Q: The target is a CENP-V/GFA domain-containing protein from a Rhodospirillaceae bacterium, and the binder is a nanobody.

Target sequence: MTMPVPYSGGCQCGAVRYTLSMDPERLYTCHCTECQTQSGSAFGMTMLVRENSLNVTGKLKEFIRTSDKGNSVKAYFCPECGVRIYGRPGYVKGVLSLKPGTLDDTSWLDPKIALWIKSSQHWFDLPRYTETLQEQ

Starting nanobody: QVQLQESGGGLVQAGGSLRLSCVASGRTLSPSFDVWFRQAPGKERKFVAAINNDVIDYAESVKGRFTISRDNAKNTVHLQMNSLKPEDTAVYYCHSYFRSERTHYWGKGTQVTVSS

In silico complex, binder last:
Amino acid sequence: MTMPVPYSGGCQCGAVRYTLSMDPERLYTCHCTECQTQSGSAFGMTMLVRENSLNVTGKLKEFIRTSDKGNSVKAYFCPECGVRIYGRPGYVKGVLSLKPGTLDDTSWLDPKIALWIKSSQHWFDLPRYTETLQEQ
Amino acid sequence: QVQLQESGGGLVQAGGSLRLSCVASGRTLSPSFDVWFRQAPGKERKFVAAINNDVIDYAESVKGRFTISRDNAKNTVHLQMNSLKPEDTAVYYCHSYFRSERTHYWGKGTQVTVSS
């Protein structure tokens, strides 16, 4: 199911809002332990979007970490309520990794790809149509 | 129930100015997230400008020419458009998101036509 642009979303407290003027490039879950930590959940969900399609209104704070492959990975979150809005992956330019749980309408989300399933929590079953990768 | 109505569109020569207004009616509203979009014929709706509390954002193509503002006493959002160019020709829509209701409202749009 496709939803018409523009999409919109934001943090929990309303201090940060955004619009997304293009359909996402990719939508996936990542079951690595880092994504479990950053999401505080069984896995993280990511929506790759063109940087020039995302317009953010509100102040964001930056957190920087180094990935296992040595890349600088930046995360941007609302400093008032802590909600993570997007990240800037260090391995590709021109895209942002938007946290799709921050969309106002999440009813259309249906990720077809699951990364790092070697670390997935054992109780969780993916839909059988999901493309899985063990260590990516 | 909130209704949004745009006004202030029309035909203007390149280099001219227009001031759009978007009036919210139906009840007095707290400050919201307000966005102007525009849609040229055959194109997708494009972000123009947004205001969220005191933070303002503009599309690169309109920076320095357009100014968004809000008059909370009148429940009105304005878009002052200066130095208009033919490529600014579009239907302009106002959009408001009210966090307390988690509800989006759209205006019906106002036509802006910039002739060369």

How does the starting design sit on the target?

A: Every structure and binding effect described here is computed, not measured. Numbering runs sequentially along each chain, without an antibody scheme.

The nanobody covers a patch of strands and adjoining loops. Its CDR1 lays Phe33 across target Arg17, Thr19 and Thr57, with Val35 also meeting that Thr19. In CDR2, Asn52 hydrogen-bonds to the backbone of target Gly14, Ala15 and Thr57, while binder Ala50, Val55 and Asp57 gather around the same threonine. CDR3 contributes Tyr97, Arg99 and His104. The framework joins in, with Phe37, Arg45 and Trp106 against target Pro6, Glu44 against target Val5, and Phe47 against target Asn55.

Q: What does the binder mutation p.Arg99Tyr do in CDR3?

A: It is predicted to be deleterious, so the starting design stays. Arg99 hydrogen-bonds to the backbone of target Cys13 and rests against Cys13 and Gly14. The tyrosine variant cannot be placed reliably on the target, leaving no new contacts to interpret.

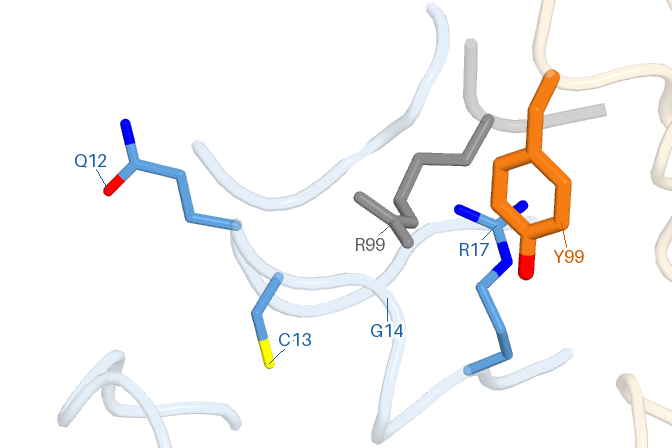
Close-up of p.Arg99Tyr, with the old side chain gray, the new one orange, and target Gln12, Cys13, Gly14 and Arg17 blue. Each close-up shows one of several predicted models, with close polar atoms joined by dashes; the text counts only contacts that most of the models share.

Q: And p.His104Asn, further along CDR3?

A: This variant outperforms the start in silico and becomes the best design so far. The histidine touches and hydrogen-bonds to target Asp104. Asparagine keeps a bond to that aspartate and adds one to target Ser8. Its compact amide can both donate and accept hydrogen bonds, which probably suits bridging these polar residues.

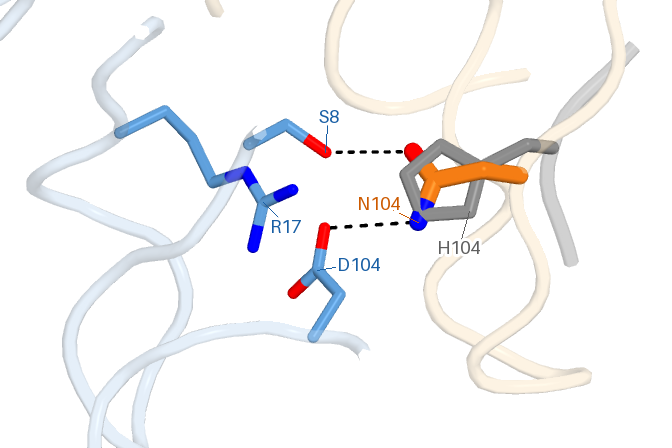
Binder p.His104Asn beside target Ser8, Arg17 and Asp104.

Q: With Asn104 in place, how does p.Arg99Ala fare?

A: It is predicted to be neutral, and Arg99 is retained. Alanine gives up the bond to target Cys13 and the contact with Gly14, forming nothing lasting in return. Those interactions appear dispensable, so the earlier trouble with tyrosine may come from its rigid ring.

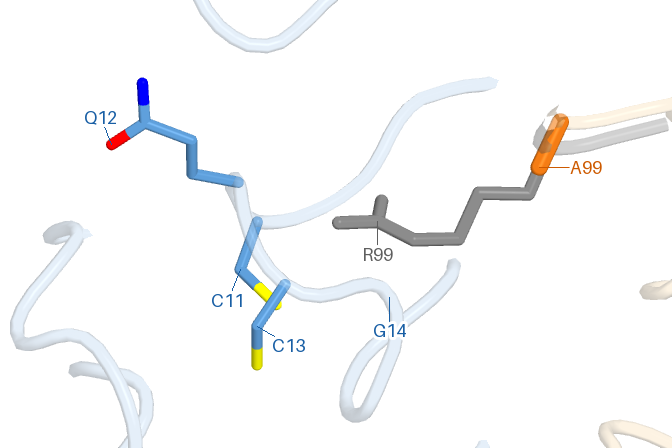
Binder p.Arg99Ala next to the target loop from Cys11 to Gly14.

Q: What about p.Phe33Gln in CDR1?

A: It underperforms badly in silico and is dropped. Phe33 spans target Arg17, Thr19 and Thr57, whereas the glutamine variant has no dependable pose. Although polar, those target side chains offer carbon surfaces, which a flexible amide probably covers less well than a hydrophobic group.

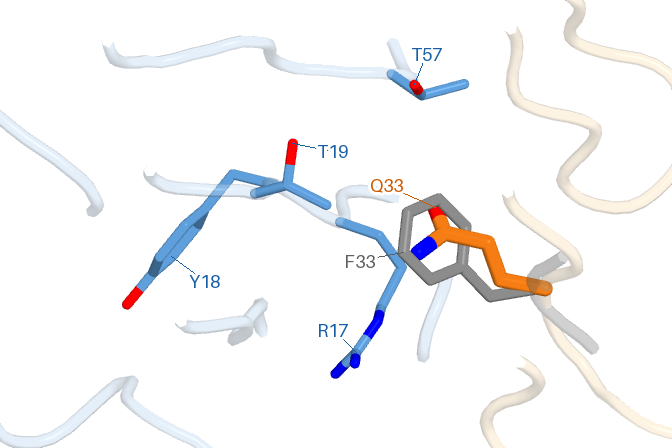
Binder p.Phe33Gln facing target Arg17, Tyr18, Thr19 and Thr57.

Q: Suppose p.Ala50Leu in CDR2 comes together with p.His95Gln in CDR3?

A: The pair is predicted to be strongly deleterious, and neither is kept. Ala50 only grazes target Thr57, as His95 does target Ser8. After the change, the nanobody's placement is uncertain. Leucine might crowd the interface, but the two effects cannot be separated.

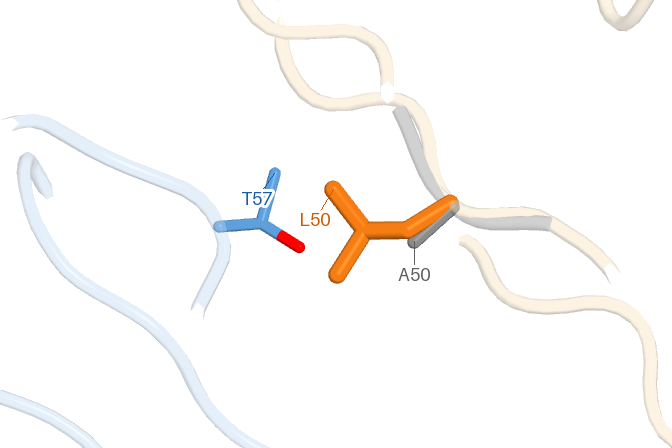
Binder p.Ala50Leu near target Thr57, with the variant laid onto the earlier design's pose.

Q: How does p.Tyr97Val in CDR3 compare?

A: It underperforms the best design so far by a wide margin in silico, so tyrosine stays. Tyr97 lies against target Arg17 and Asp104, and with valine no convincing arrangement emerges. A short, branched side chain probably cannot replace the ring's reach and flat face.

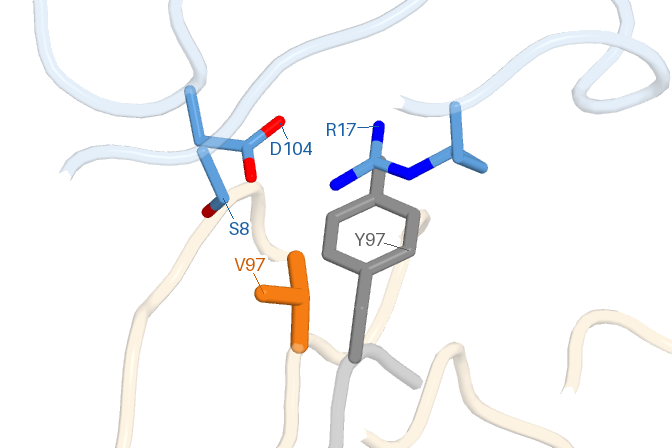
Binder p.Tyr97Val with target Ser8, Arg17 and Asp104.

Q: What happens with p.Asp57Asn in CDR2?

A: It is predicted to be strongly beneficial and joins Asn104 in the best design so far. The aspartate merely brushes target Asn55, Val56 and Thr57. Asparagine hydrogen-bonds to the backbone of target Val56 and settles against Thr57, although binder Arg99 loses contact with target Gly14.

The side chain's size hardly changes, but it sheds a charge and gains a hydrogen-bond donor. That plausibly suits a strand's exposed backbone, whose carbonyl oxygens can pair with an amide but repel a carboxylate.

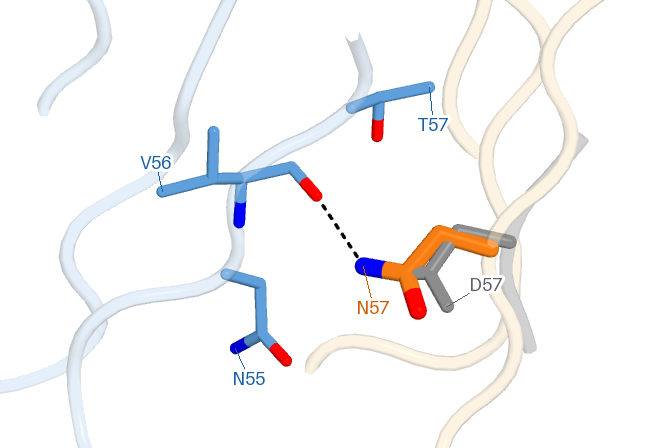
Binder p.Asp57Asn alongside target Asn55, Val56 and Thr57.

Q: On that background, what does p.Tyr97Ile do?

A: It is predicted to be strongly deleterious and is discarded. Isoleucine touches target Ser8 in place of Arg17 and Asp104. Binder Asn104 also loses its bond to target Asp104, while binder Arg45 and Val55 leave target Pro6 and Gly58, respectively. New contacts from binder Phe33 to target Tyr18 and binder Arg99 to target Gly14 do not compensate. As with valine, hydrophobicity alone seems insufficient here.

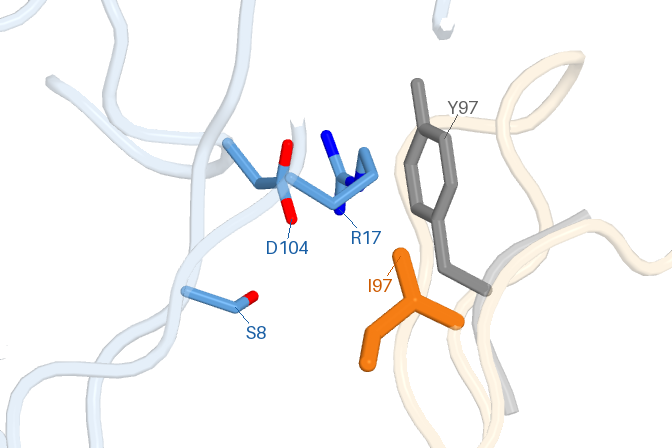
Binder p.Tyr97Ile among target Ser8, Arg17 and Asp104.

Q: And p.Ile56Thr in CDR2 combined with p.Tyr97Trp?

A: This variant outperforms the best design so far in silico, and both mutations are carried forward. Binder residue 56 only skims target Thr57, before and after. Tryptophan keeps the contact with target Arg17 and trades Asp104 for Gly14, while binder Phe33 gains target Tyr18. A broad aromatic face may suit the arginine, but neither mutation can be credited alone.

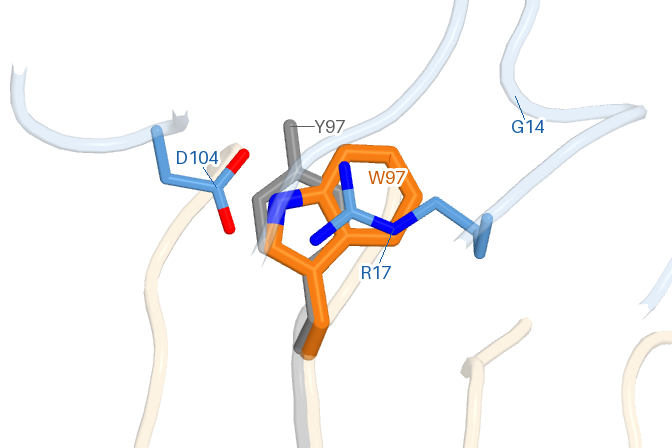
Binder p.Tyr97Trp with target Gly14, Arg17 and Asp104.

Q: What is the effect of p.Glu101Ile in CDR3?

A: It is predicted to be neutral, so Glu101 remains. Neither side chain makes sustained contact with the target, which probably explains why exchanging a charge for a hydrophobic group matters so little.

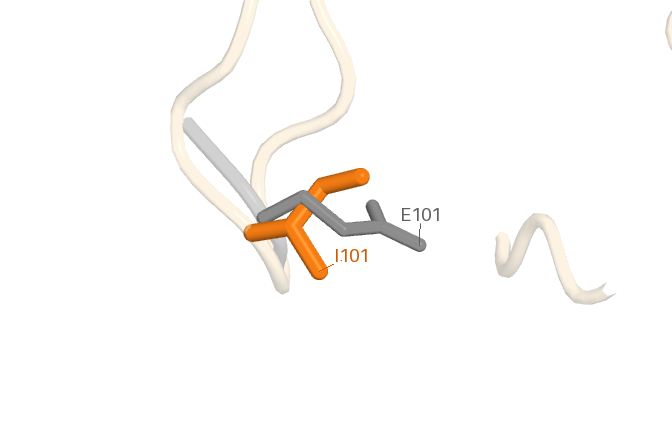
Binder p.Glu101Ile, with no target residue close enough to draw.

Q: How about p.Phe33Tyr together with p.Trp97Tyr?

A: The combination underperforms in silico and is set aside. Phe33 covers target Arg17, Tyr18, Thr19 and Thr57, but tyrosine there retains only Arg17. Binder Tyr97 swaps target Gly14 back for Asp104 while keeping Arg17, which binder Asn52 now touches too. The reduced coverage at position 33, the smaller ring at 97, or both could be responsible.

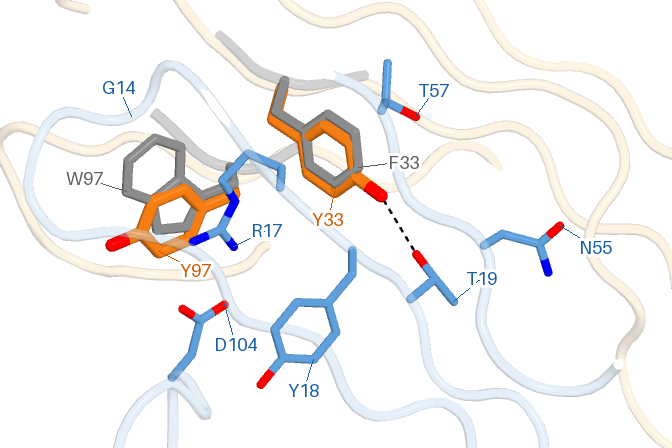
Binder p.Phe33Tyr and p.Trp97Tyr amid target residues including Gly14, Arg17, Thr19, Thr57 and Asp104.

Q: What does p.Phe33Val do on its own?

A: It is predicted to be neutral, and Phe33 is kept. Of the ring's target partners, valine reaches only Arg17, while binder Glu44 picks up target Val5. The contacts do not fully explain this tolerance. Given the glutamine result, nonpolar character may matter more here than size.

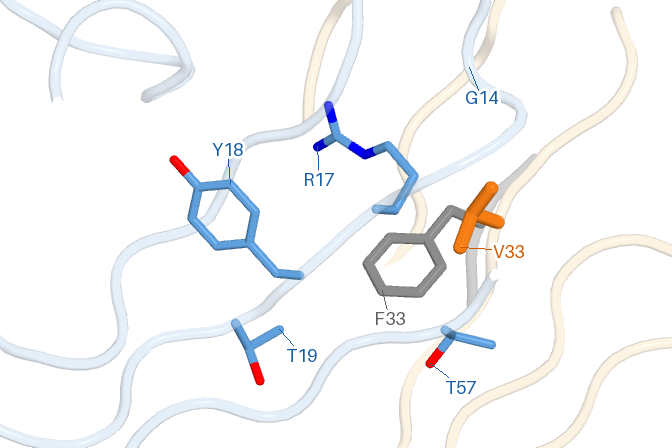
Binder p.Phe33Val opposite target Gly14, Arg17, Tyr18, Thr19 and Thr57.

Q: And p.Ala50Arg in CDR2?

A: It underperforms severely in silico, so alanine stays. In the best design so far, Ala50 sits against target Thr57, whereas the arginine variant yields no trustworthy pose. A long, charged side chain probably does not fit where a methyl group does, which is consistent with the variant containing Leu50.

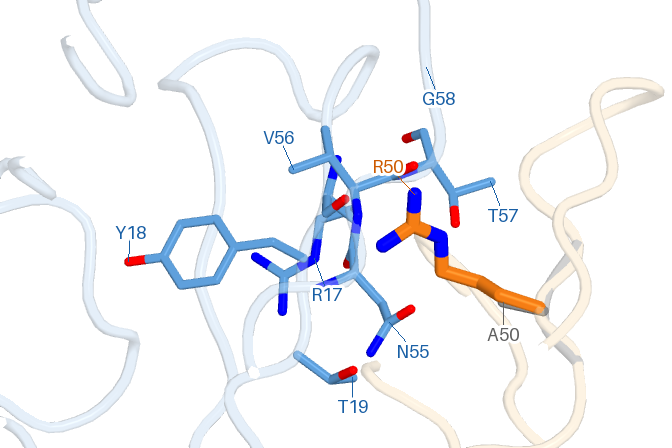
Binder p.Ala50Arg laid onto the earlier design's pose, near target Arg17 to Thr19 and Asn55 to Gly58.

Q: What comes of pairing p.Phe33Tyr with p.Asn104Arg?

A: Together they are predicted to be strongly deleterious, and neither is adopted. Tyr33 holds target Arg17, Tyr18 and Thr19 but loses Thr57. Binder Arg104 still hydrogen-bonds to target Ser8, but bonds to the Pro6 backbone instead of Asp104, despite the aspartate's opposite charge. Binder Val55 and Trp97 lose target Gly58 and Gly14, respectively, while binder Asn52 gains target Arg17. The longer arginine may shift the interface, though tyrosine could contribute.

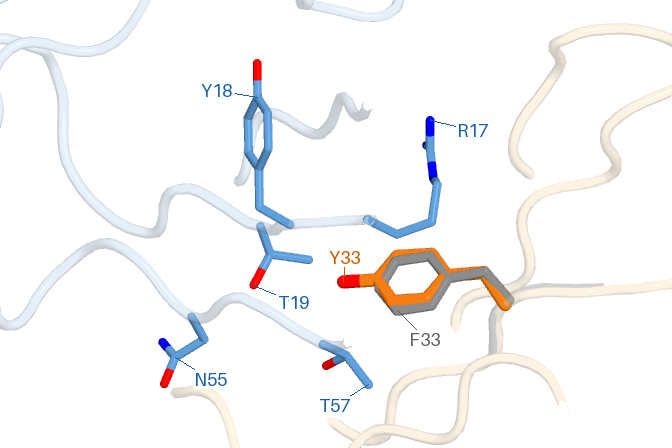
Binder p.Phe33Tyr with target Arg17, Tyr18, Thr19, Asn55 and Thr57.

Q: How does p.Val55Tyr in CDR2 fare?

A: It roughly matches the best design so far in silico, and Val55 remains. Valine rests on target Thr57 and Gly58, while tyrosine reaches along to Gly58 and Lys59. Binder Phe33 also loses target Thr57, so gains and losses may cancel.

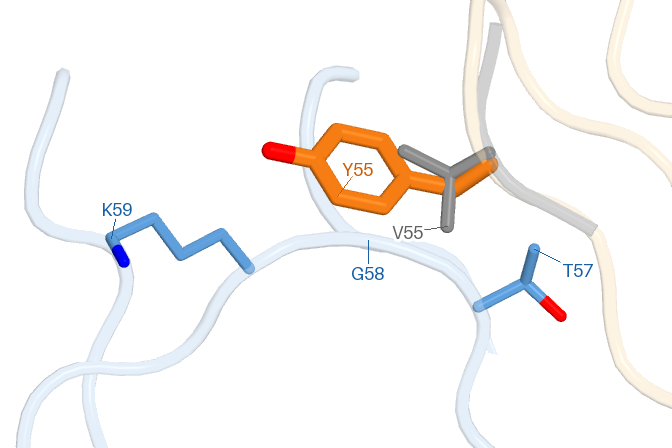
Binder p.Val55Tyr beside target Thr57, Gly58 and Lys59.

Q: Which design comes out best overall?

A: The one carrying p.Ile56Thr, p.Asp57Asn, p.Tyr97Trp and p.His104Asn. It far outperforms the start in silico, and its confidently predicted interface also includes a hydrogen bond from binder Arg102 to the backbone of target Gln12.

Final nanobody: QVQLQESGGGLVQAGGSLRLSCVASGRTLSPSFDVWFRQAPGKERKFVAAINNDVTNYAESVKGRFTISRDNAKNTVHLQMNSLKPEDTAVYYCHSWFRSERTNYWGKGTQVTVSS

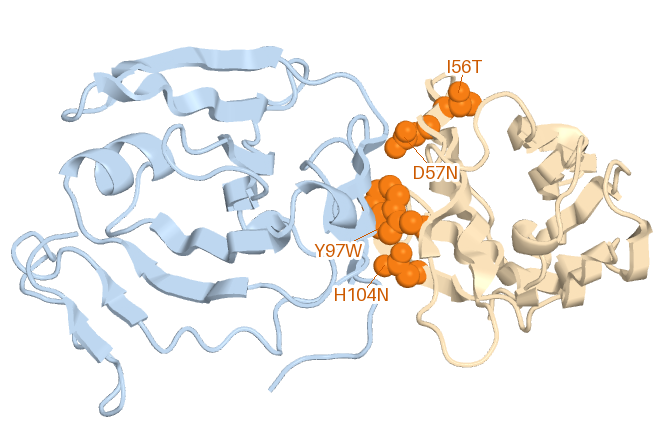
The whole final complex, with the target pale blue, the binder pale orange, and side chains that differ from the start as orange spheres.

Q: So what does this target want from a binder?

A: The predictions favor compact, neutral hydrogen-bonding groups around a nonpolar center. Binder Asn57, paired with the backbone of target Val56, gives the clearest gain. Binder Asn104 links target Ser8 and Asp104. The backbone bonds made by binder Asn52 and the framework contacts around target Pro6 persist, though no variant tests those positions.

At binder position 97, the predictions favor an aromatic ring against target Arg17, with tryptophan doing best when accompanied by binder Thr56. Position 33 appears to need a hydrophobic side chain, either phenylalanine or valine, and position 50 a small one. Binder positions 55 and 101 tolerate the changes tried, and 99 accepts alanine.

The predictions argue against valine or isoleucine at 97, glutamine at 33, arginine at 50 and tyrosine at 99. Binder Tyr33, Leu50, Gln95 and Arg104 also warrant caution, although they are seen to underperform only in combinations.